# Design review: a helical minibinder for Pseudomonas NinG

Target, the recombination protein NinG from Pseudomonas: MSLPSKPRKAKICKNPACTASFVPMRLGQAVCDFACGLAIKDVNQEKARKALADMGRKELRAAKEKVKSRAEYMKDAQTAFNAWVRERDAKLPCISCGRHHQGKYDAGHYRTVGSNPALRFEPLNCHRQCSPCNTHKSGDIVNYRIELVKRIGAELVEWLEGPHEPKRYSIEDLKTITAEYRAKTRELKRAAA

Starting binder: SEALEGKLINAKDALESLANIYVRTRKQFRRKLRRLEAAGEGGGPEARRIRRQLRQLRRRYFRRKRRLKAEIRRLKRQIRAAQ

The site mixes charged and nonpolar surface. The binder's first helix runs past target K91, R88, W84 and R151 to L124 and W159, with K184 and E122 alongside, while its second helix meets target E155. The binder has 83 residues, and every residue numbered higher below belongs to the target.

The structures and the scores used to judge binding are computer predictions, with nothing measured at the bench. Each mutant is built on and compared with the current lead, initially the starting binder.

## 1. N10M

Binder N10, on the first helix, rests against target R151. The mutant comes out ahead in the prediction and becomes the current lead. M10 keeps that contact and also reaches target R88, L92 and H127. A long nonpolar side chain probably fills the space among the leucine, the histidine and the arginine stems better than a short amide does.

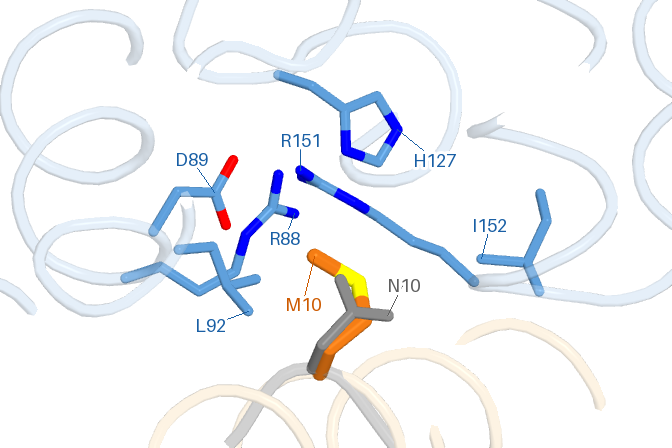
N10M, with the old side chain in gray, the new one in orange, and target residues including R88, L92, H127 and R151 in blue. These views use one predicted model apiece and draw its polar contacts as dashes; some don't hold up in repeat predictions, and the text doesn't count them.

## 2. I21M

Farther along the first helix, binder I21 lies against target W159. Methionine here is far inferior by the score, so isoleucine stays. The mutant cannot be placed reliably on the target, which leaves no contacts to interpret. The surface by W159 may favor isoleucine's compact, branched shape.

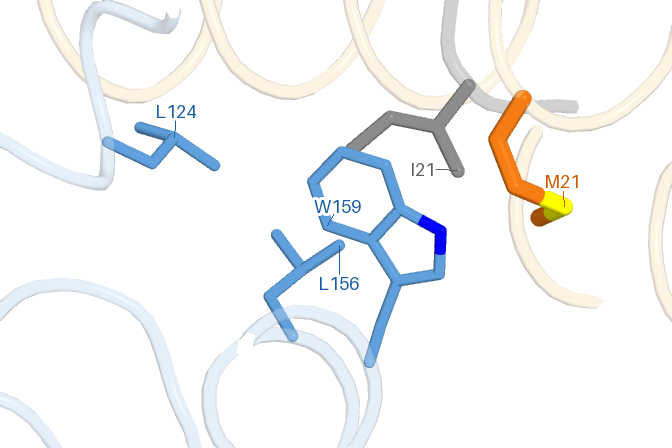
I21M beside target L124, L156 and W159.

## 3. M10R + R60H

Binder M10 sits among target R88, L92, H127 and R151, while R60, on the second helix, grazes target E155. The pair falls far behind in the prediction and is dropped. The binder docks differently, with R10 finding no stable partner. H60 hydrogen bonds to the backbone of target K150 and G153 and leans on I152 and G153. A positive charge between the target's arginines is a plausible cause, though the swaps are not tested separately.

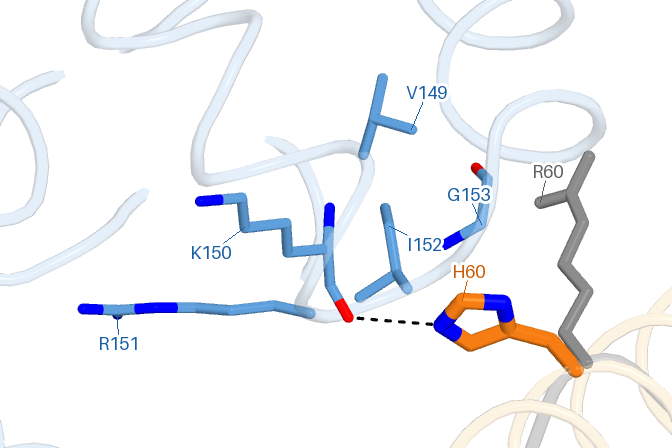
R60H near target K150, I152 and G153, with the old binder laid onto the new pose.

## 4. M10H + K65R

Binder M10 again starts in its pocket of target R88, L92, H127 and R151, and second-helix K65 has no lasting contact. By the score this mutant is inferior, and the current lead stands. H10 keeps the same neighbors and adds a hydrogen bond to H127, while R65 stays off the target. A rigid, polar ring may fit the pocket less well than methionine, although an effect of K65R cannot be excluded.

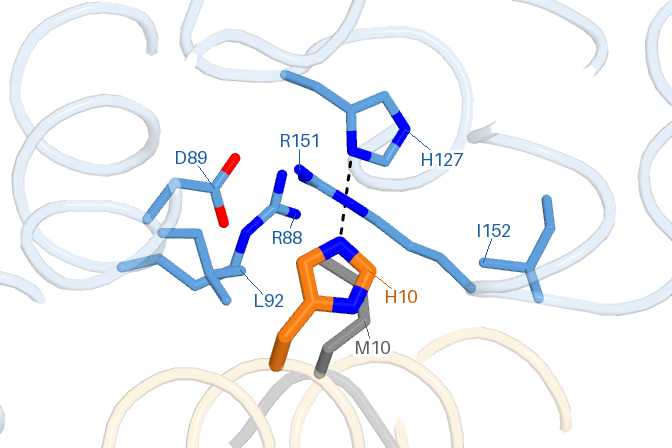
M10H among target R88, L92, H127 and R151.

## 5. R31P

Binder R31, on the first helix, has no regular partner on the target. The prediction is essentially unchanged, and the swap is not kept. P31 also stays out of the interface. Proline usually strains a helix, so its tolerance here may reflect its distance from the main contacts.

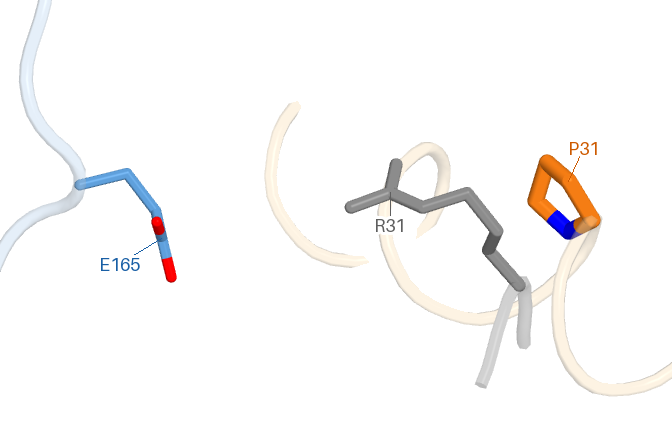
R31P and target E165.

## 6. A3E + D13T

On the first helix, binder A3 brushes target K91 and L92, while D13 lies against target W84 and R88 and forms a salt bridge with R88. The mutant is superior by the score, and both swaps enter the current lead. E3 only skims target K91, L92, P93 and H100. T13 keeps the packing against R88 without the salt bridge or the W84 contact, and binder S17 gains a hydrogen bond to target E122. A small neutral residue at position 13 may let the helix settle better, but neither swap can take the credit alone.

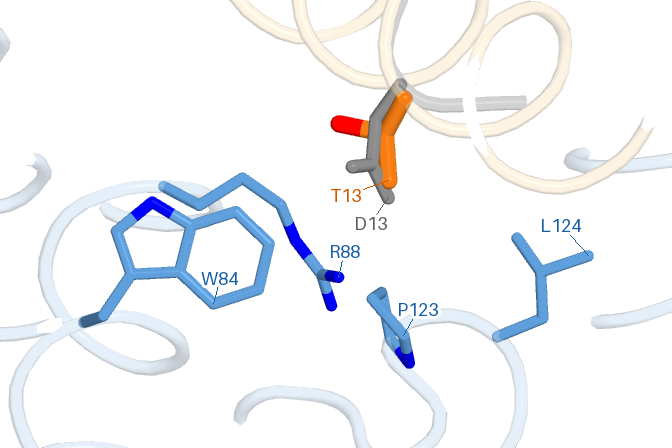
D13T beside target W84, R88, P123 and L124.

## 7. E5Q + I9A

Binder E5 forms a salt bridge with target K91, and I9, a turn along the first helix, now only grazes target R88. This pair comes out behind in the prediction and is set aside. Q5 makes just a glancing contact with K91, A9 remains marginal at R88, and binder M10 loses its packing against target L92. Together the swaps may loosen this end of the helix.

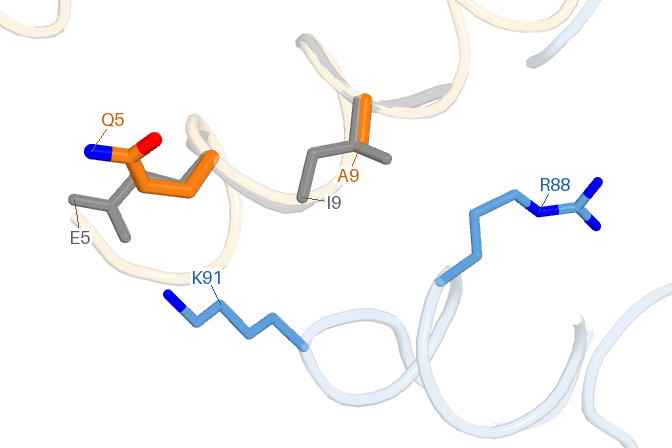
E5Q + I9A opposite target K91 and R88.

## 8. E16P + I21A

In the middle of the first helix, binder E16 pairs with the charge of target K184, and I21 rests on target W159. The score places the mutant far behind, and neither swap is kept. P16 loses K184, while A21 still meets W159. Binder I9 and Q28 gain packing against target R88 and E165 respectively, but E5 loses its salt bridge to K91. Proline may distort the helix within the interface, and alanine covers less of the tryptophan, so either could contribute.

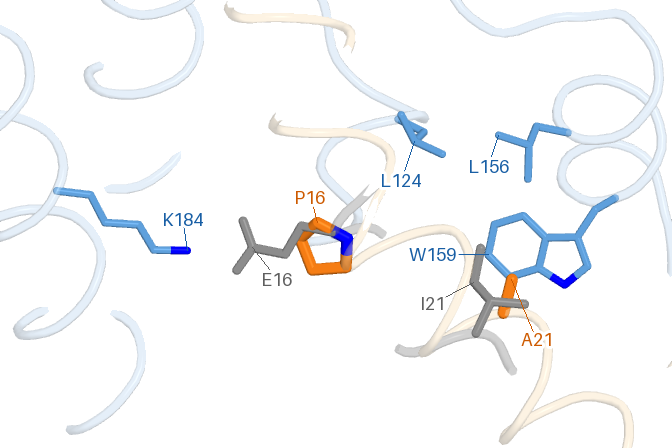
E16P + I21A with target L124, L156, W159 and K184.

## 9. M10N + R24V

In the current lead, binder M10 touches target I152 as well as R88, L92, H127 and R151. First-helix R24 forms a salt bridge with target E122. The mutant is far inferior by the score and is discarded. N10 retains only L92, and V24 has no stable contact. The underfilled pocket is the likely problem, in line with the first mutant, though R24V may add to the loss.

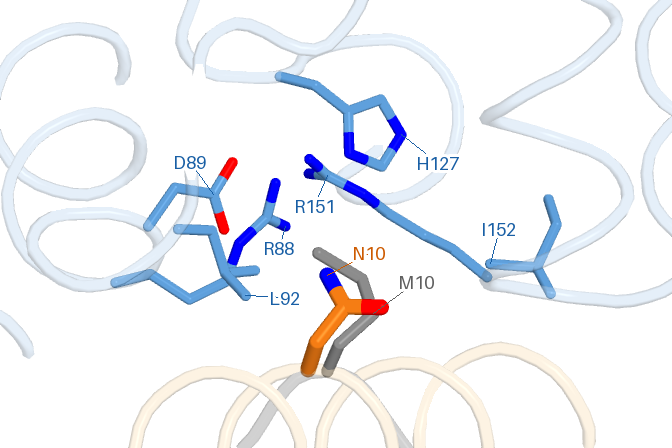
M10N among target R88, L92, H127, R151 and I152.

## 10. R67K

Binder R67, on the second helix, is by now only in light contact with target E155. Lysine comes out about level in the prediction, so R67 stays. K67 makes no lasting contact, which suggests that the light touch on E155 contributes little.

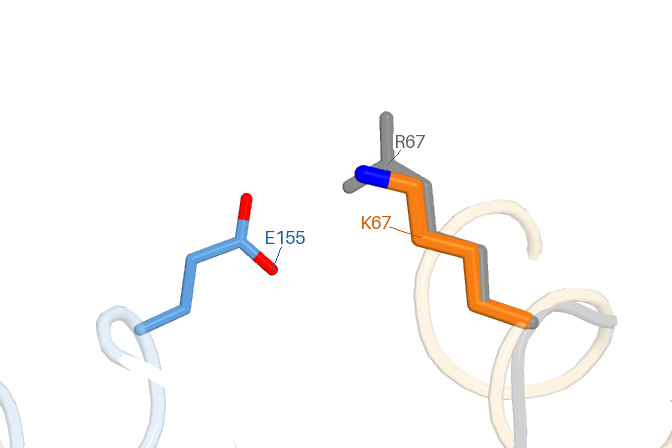
R67K near target E155.

## 11. E3Q + M10Q

Binder E3 skims target K91, L92, P93 and H100, and M10 fills the pocket between target R88 and R151. The mutant trails far behind in the prediction and is not carried forward. Q3 has the same faint contacts as E3. Q10 hydrogen bonds to target D89 and H127 but keeps its packing only with R151. Position 10 is the likelier cause: although glutamine is close to methionine in length, its polar bonds apparently do not replace nonpolar packing.

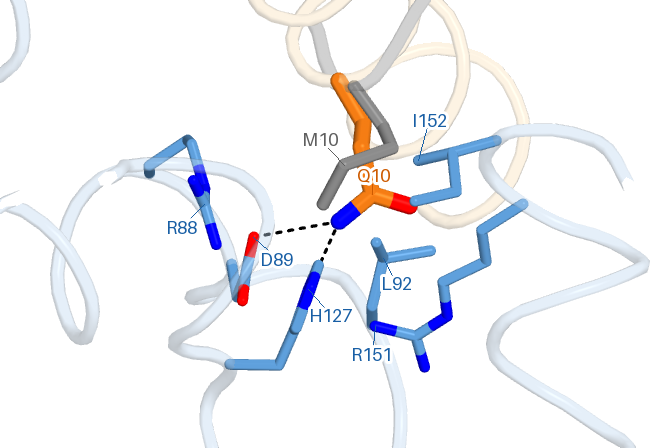
M10Q with target D89, H127, R151 and their neighbors.

## 12. S17L + R63K

Binder S17, on the first helix, hydrogen bonds to target E122 and sits against L124. Second-helix R63 forms a salt bridge with target E155. This pair is inferior by a wide margin in the score, leaving the current lead in place. L17 contacts target E122, L124, L156 and W159, but K63 disengages, and binder E16 and R24 lose their salt bridges to K184 and E122. Leucine cannot make serine's side-chain hydrogen bond, and its bulk may push the helix out of position. The share due to R63K is unknown.

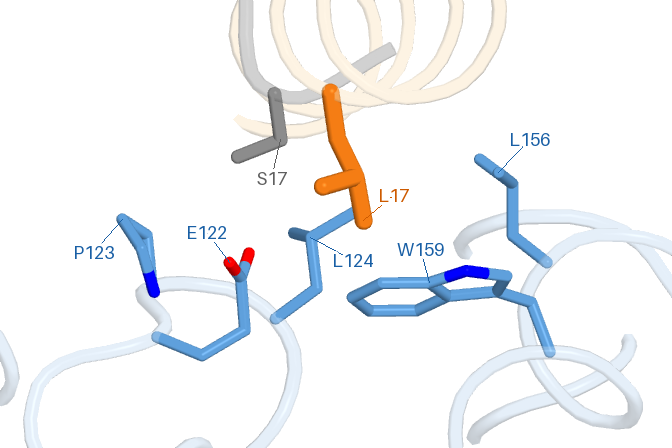
S17L facing target E122, L124, L156 and W159.

## 13. M10H

Here histidine is the only swap, replacing the binder methionine that touches target R88, L92, H127, R151 and I152. It comes out behind in the prediction, and M10 stays. H10 hydrogen bonds to H127 and keeps the packing except at I152. Binder T13 and I21 pick up target W84 and E122 respectively, while S17 loses its hydrogen bond to E122. The isolated swap supports the inference that this pocket prefers a flexible nonpolar side chain.

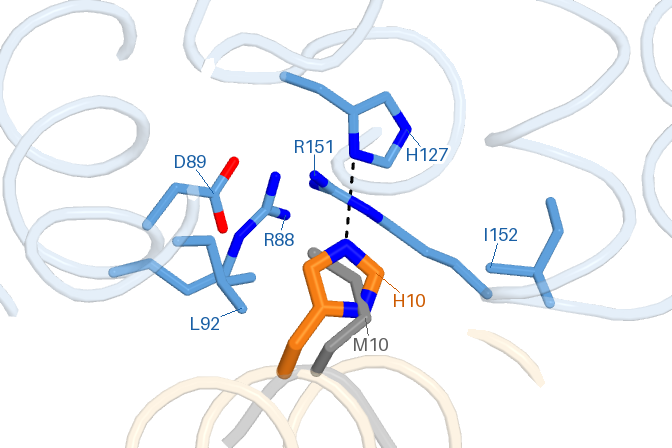
M10H with target R88, L92, H127, R151 and I152.

## 14. E2K + T13Y

Binder E2, at the start of the first helix, leans on target K91, and T13 leans on target R88. The result is inferior by the score, and both swaps are dropped. K2 only brushes K91, Y13 lies against W84 and R88, and the hydrogen bond from binder S17 to target E122 disappears. Like charges may repel at K91, or the large ring may shift the helix; this mutant cannot separate the two.

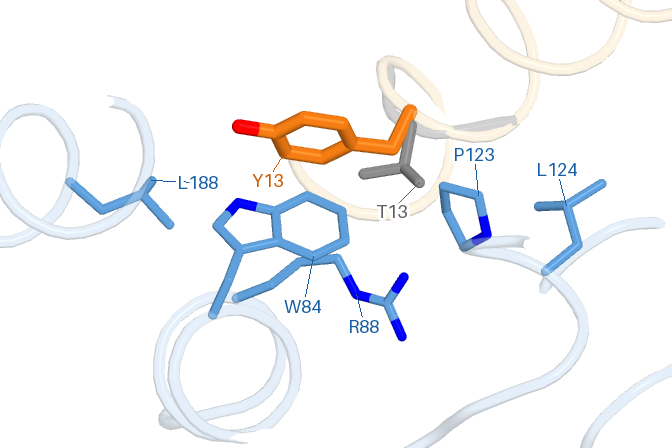
T13Y beside target W84, R88, P123 and L124.

## 15. A14L

Binder A14, on the first helix, sits against target I152. Leucine puts the design behind in the prediction, so alanine remains. L14 touches target L124 as well as I152, and binder I9, T13 and L18 gain packing against R88, W84 and L156 respectively. However, M10 loses target R151 and I152, and S17 loses its hydrogen bond to E122. The added bulk seems to displace contacts worth more than those it creates.

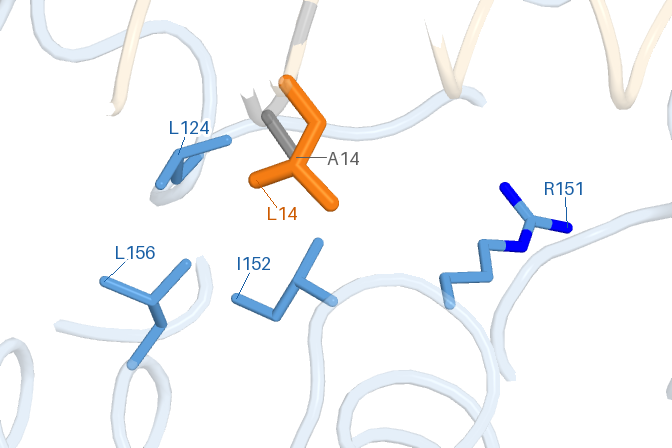
A14L among target L124, R151, I152 and L156.

## 16. R64G

Binder R64, on the second helix, lies along target E155 and forms a salt bridge with it. The score is about the same with glycine, and the current lead is unchanged. G64 has no stable contact. Elsewhere, binder L18 meets target L156, Q28 meets E165, and R31 forms a salt bridge with E165. Either the arginine adds little, or these gains offset its removal.

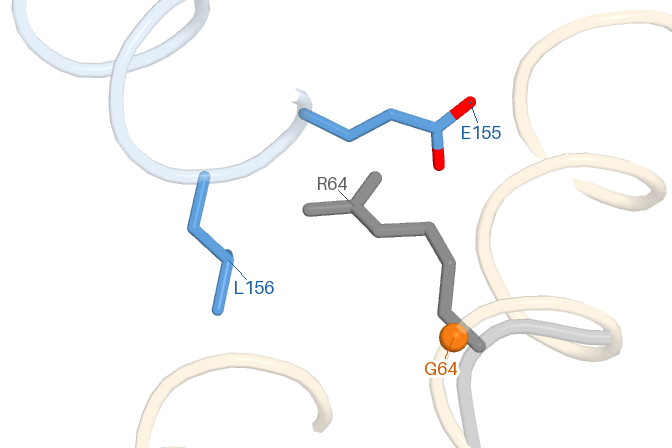
R64G near target E155 and L156.

## 17. R24E + R64I

Binder R24 and R64 form salt bridges with target E122 and E155 respectively, and R64 also packs against its partner. The mutant comes out ahead in the prediction and becomes the current lead. E24 has no lasting contact, while I64 rests against E155 and reaches L156. Nonpolar packing on that target helix plausibly suits the site better than the charge pair does, but R24E may also contribute.

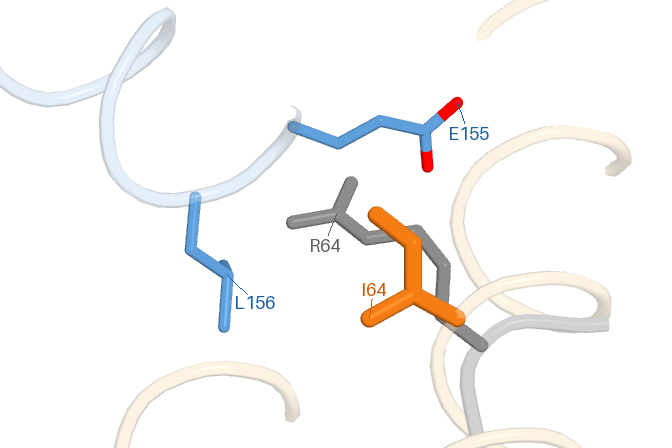
R64I beside target E155 and L156.

## 18. E3K + E5M

Binder E3 lightly touches target K91, L92 and P93, and E5 holds its salt bridge with K91. The prediction shows no real change, and the swaps are not adopted. K3 grazes K91 and L92, while M5 lies against K91. Packing along the lysine's hydrocarbon stem may stand in for the salt bridge.

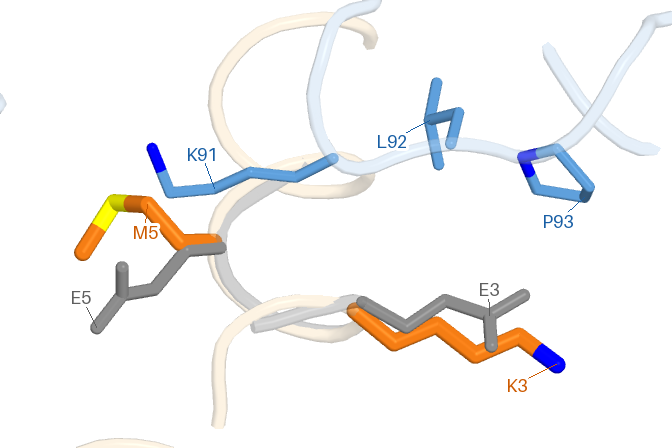
E3K + E5M by target K91, L92 and P93.

## The best design and what the target favors

The best design overall is mutant 17, carrying A3E + N10M + D13T + R24E + R64I: SEELEGKLIMAKTALESLANIYVETRKQFRRKLRRLEAAGEGGGPEARRIRRQLRQLRRRYFRIKRRLKAEIRRLKRQIRAAQ

It comes out far ahead of the starting binder in the prediction, and its interface is modelled with confidence.

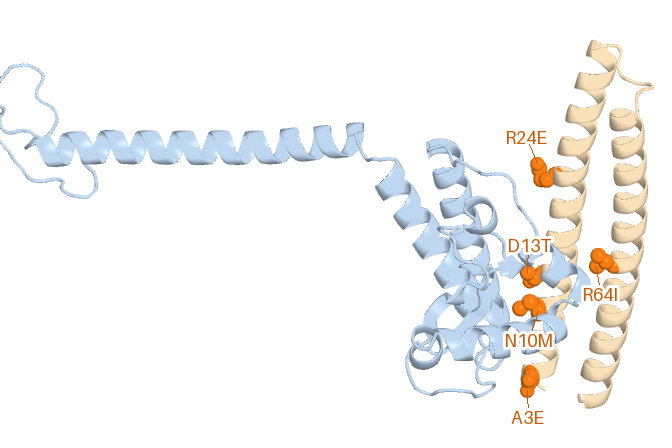
The final complex, with the target in pale blue, the binder in pale orange, and side chains that differ from the start as orange spheres.

The predictions most clearly favor methionine at binder position 10, which in the final complex lies among target R88, H127, R151 and I152. Every mutant with a polar or charged replacement there falls behind, even when it adds hydrogen bonds. Isoleucine is favored at position 21, against target W159, where even methionine carries a large predicted cost.

Between those anchors, the predictions favor small side chains: T13 against target R88, A14 against I152, and S17 against L124 with its hydrogen bond to E122. Bulk is disfavored at position 14 and probably at 13 and 17, where the evidence comes from paired swaps. Proline in this stretch is also best avoided, with the same caveat.

At the edges, the best design has binder E2 and E5 at target K91, E16 paired with K184, and Q28 against E165. On the second helix, R63 pairs with target E155, R67 hydrogen bonds to the backbone of I152, and nonpolar I64 covers E155 and L156. The salt bridges from positions 5, 24 and 64 appear replaceable. Overall, the predictions favor well-fitted nonpolar anchors with small residues between them, and give no reward for extra contacts that disturb that fit.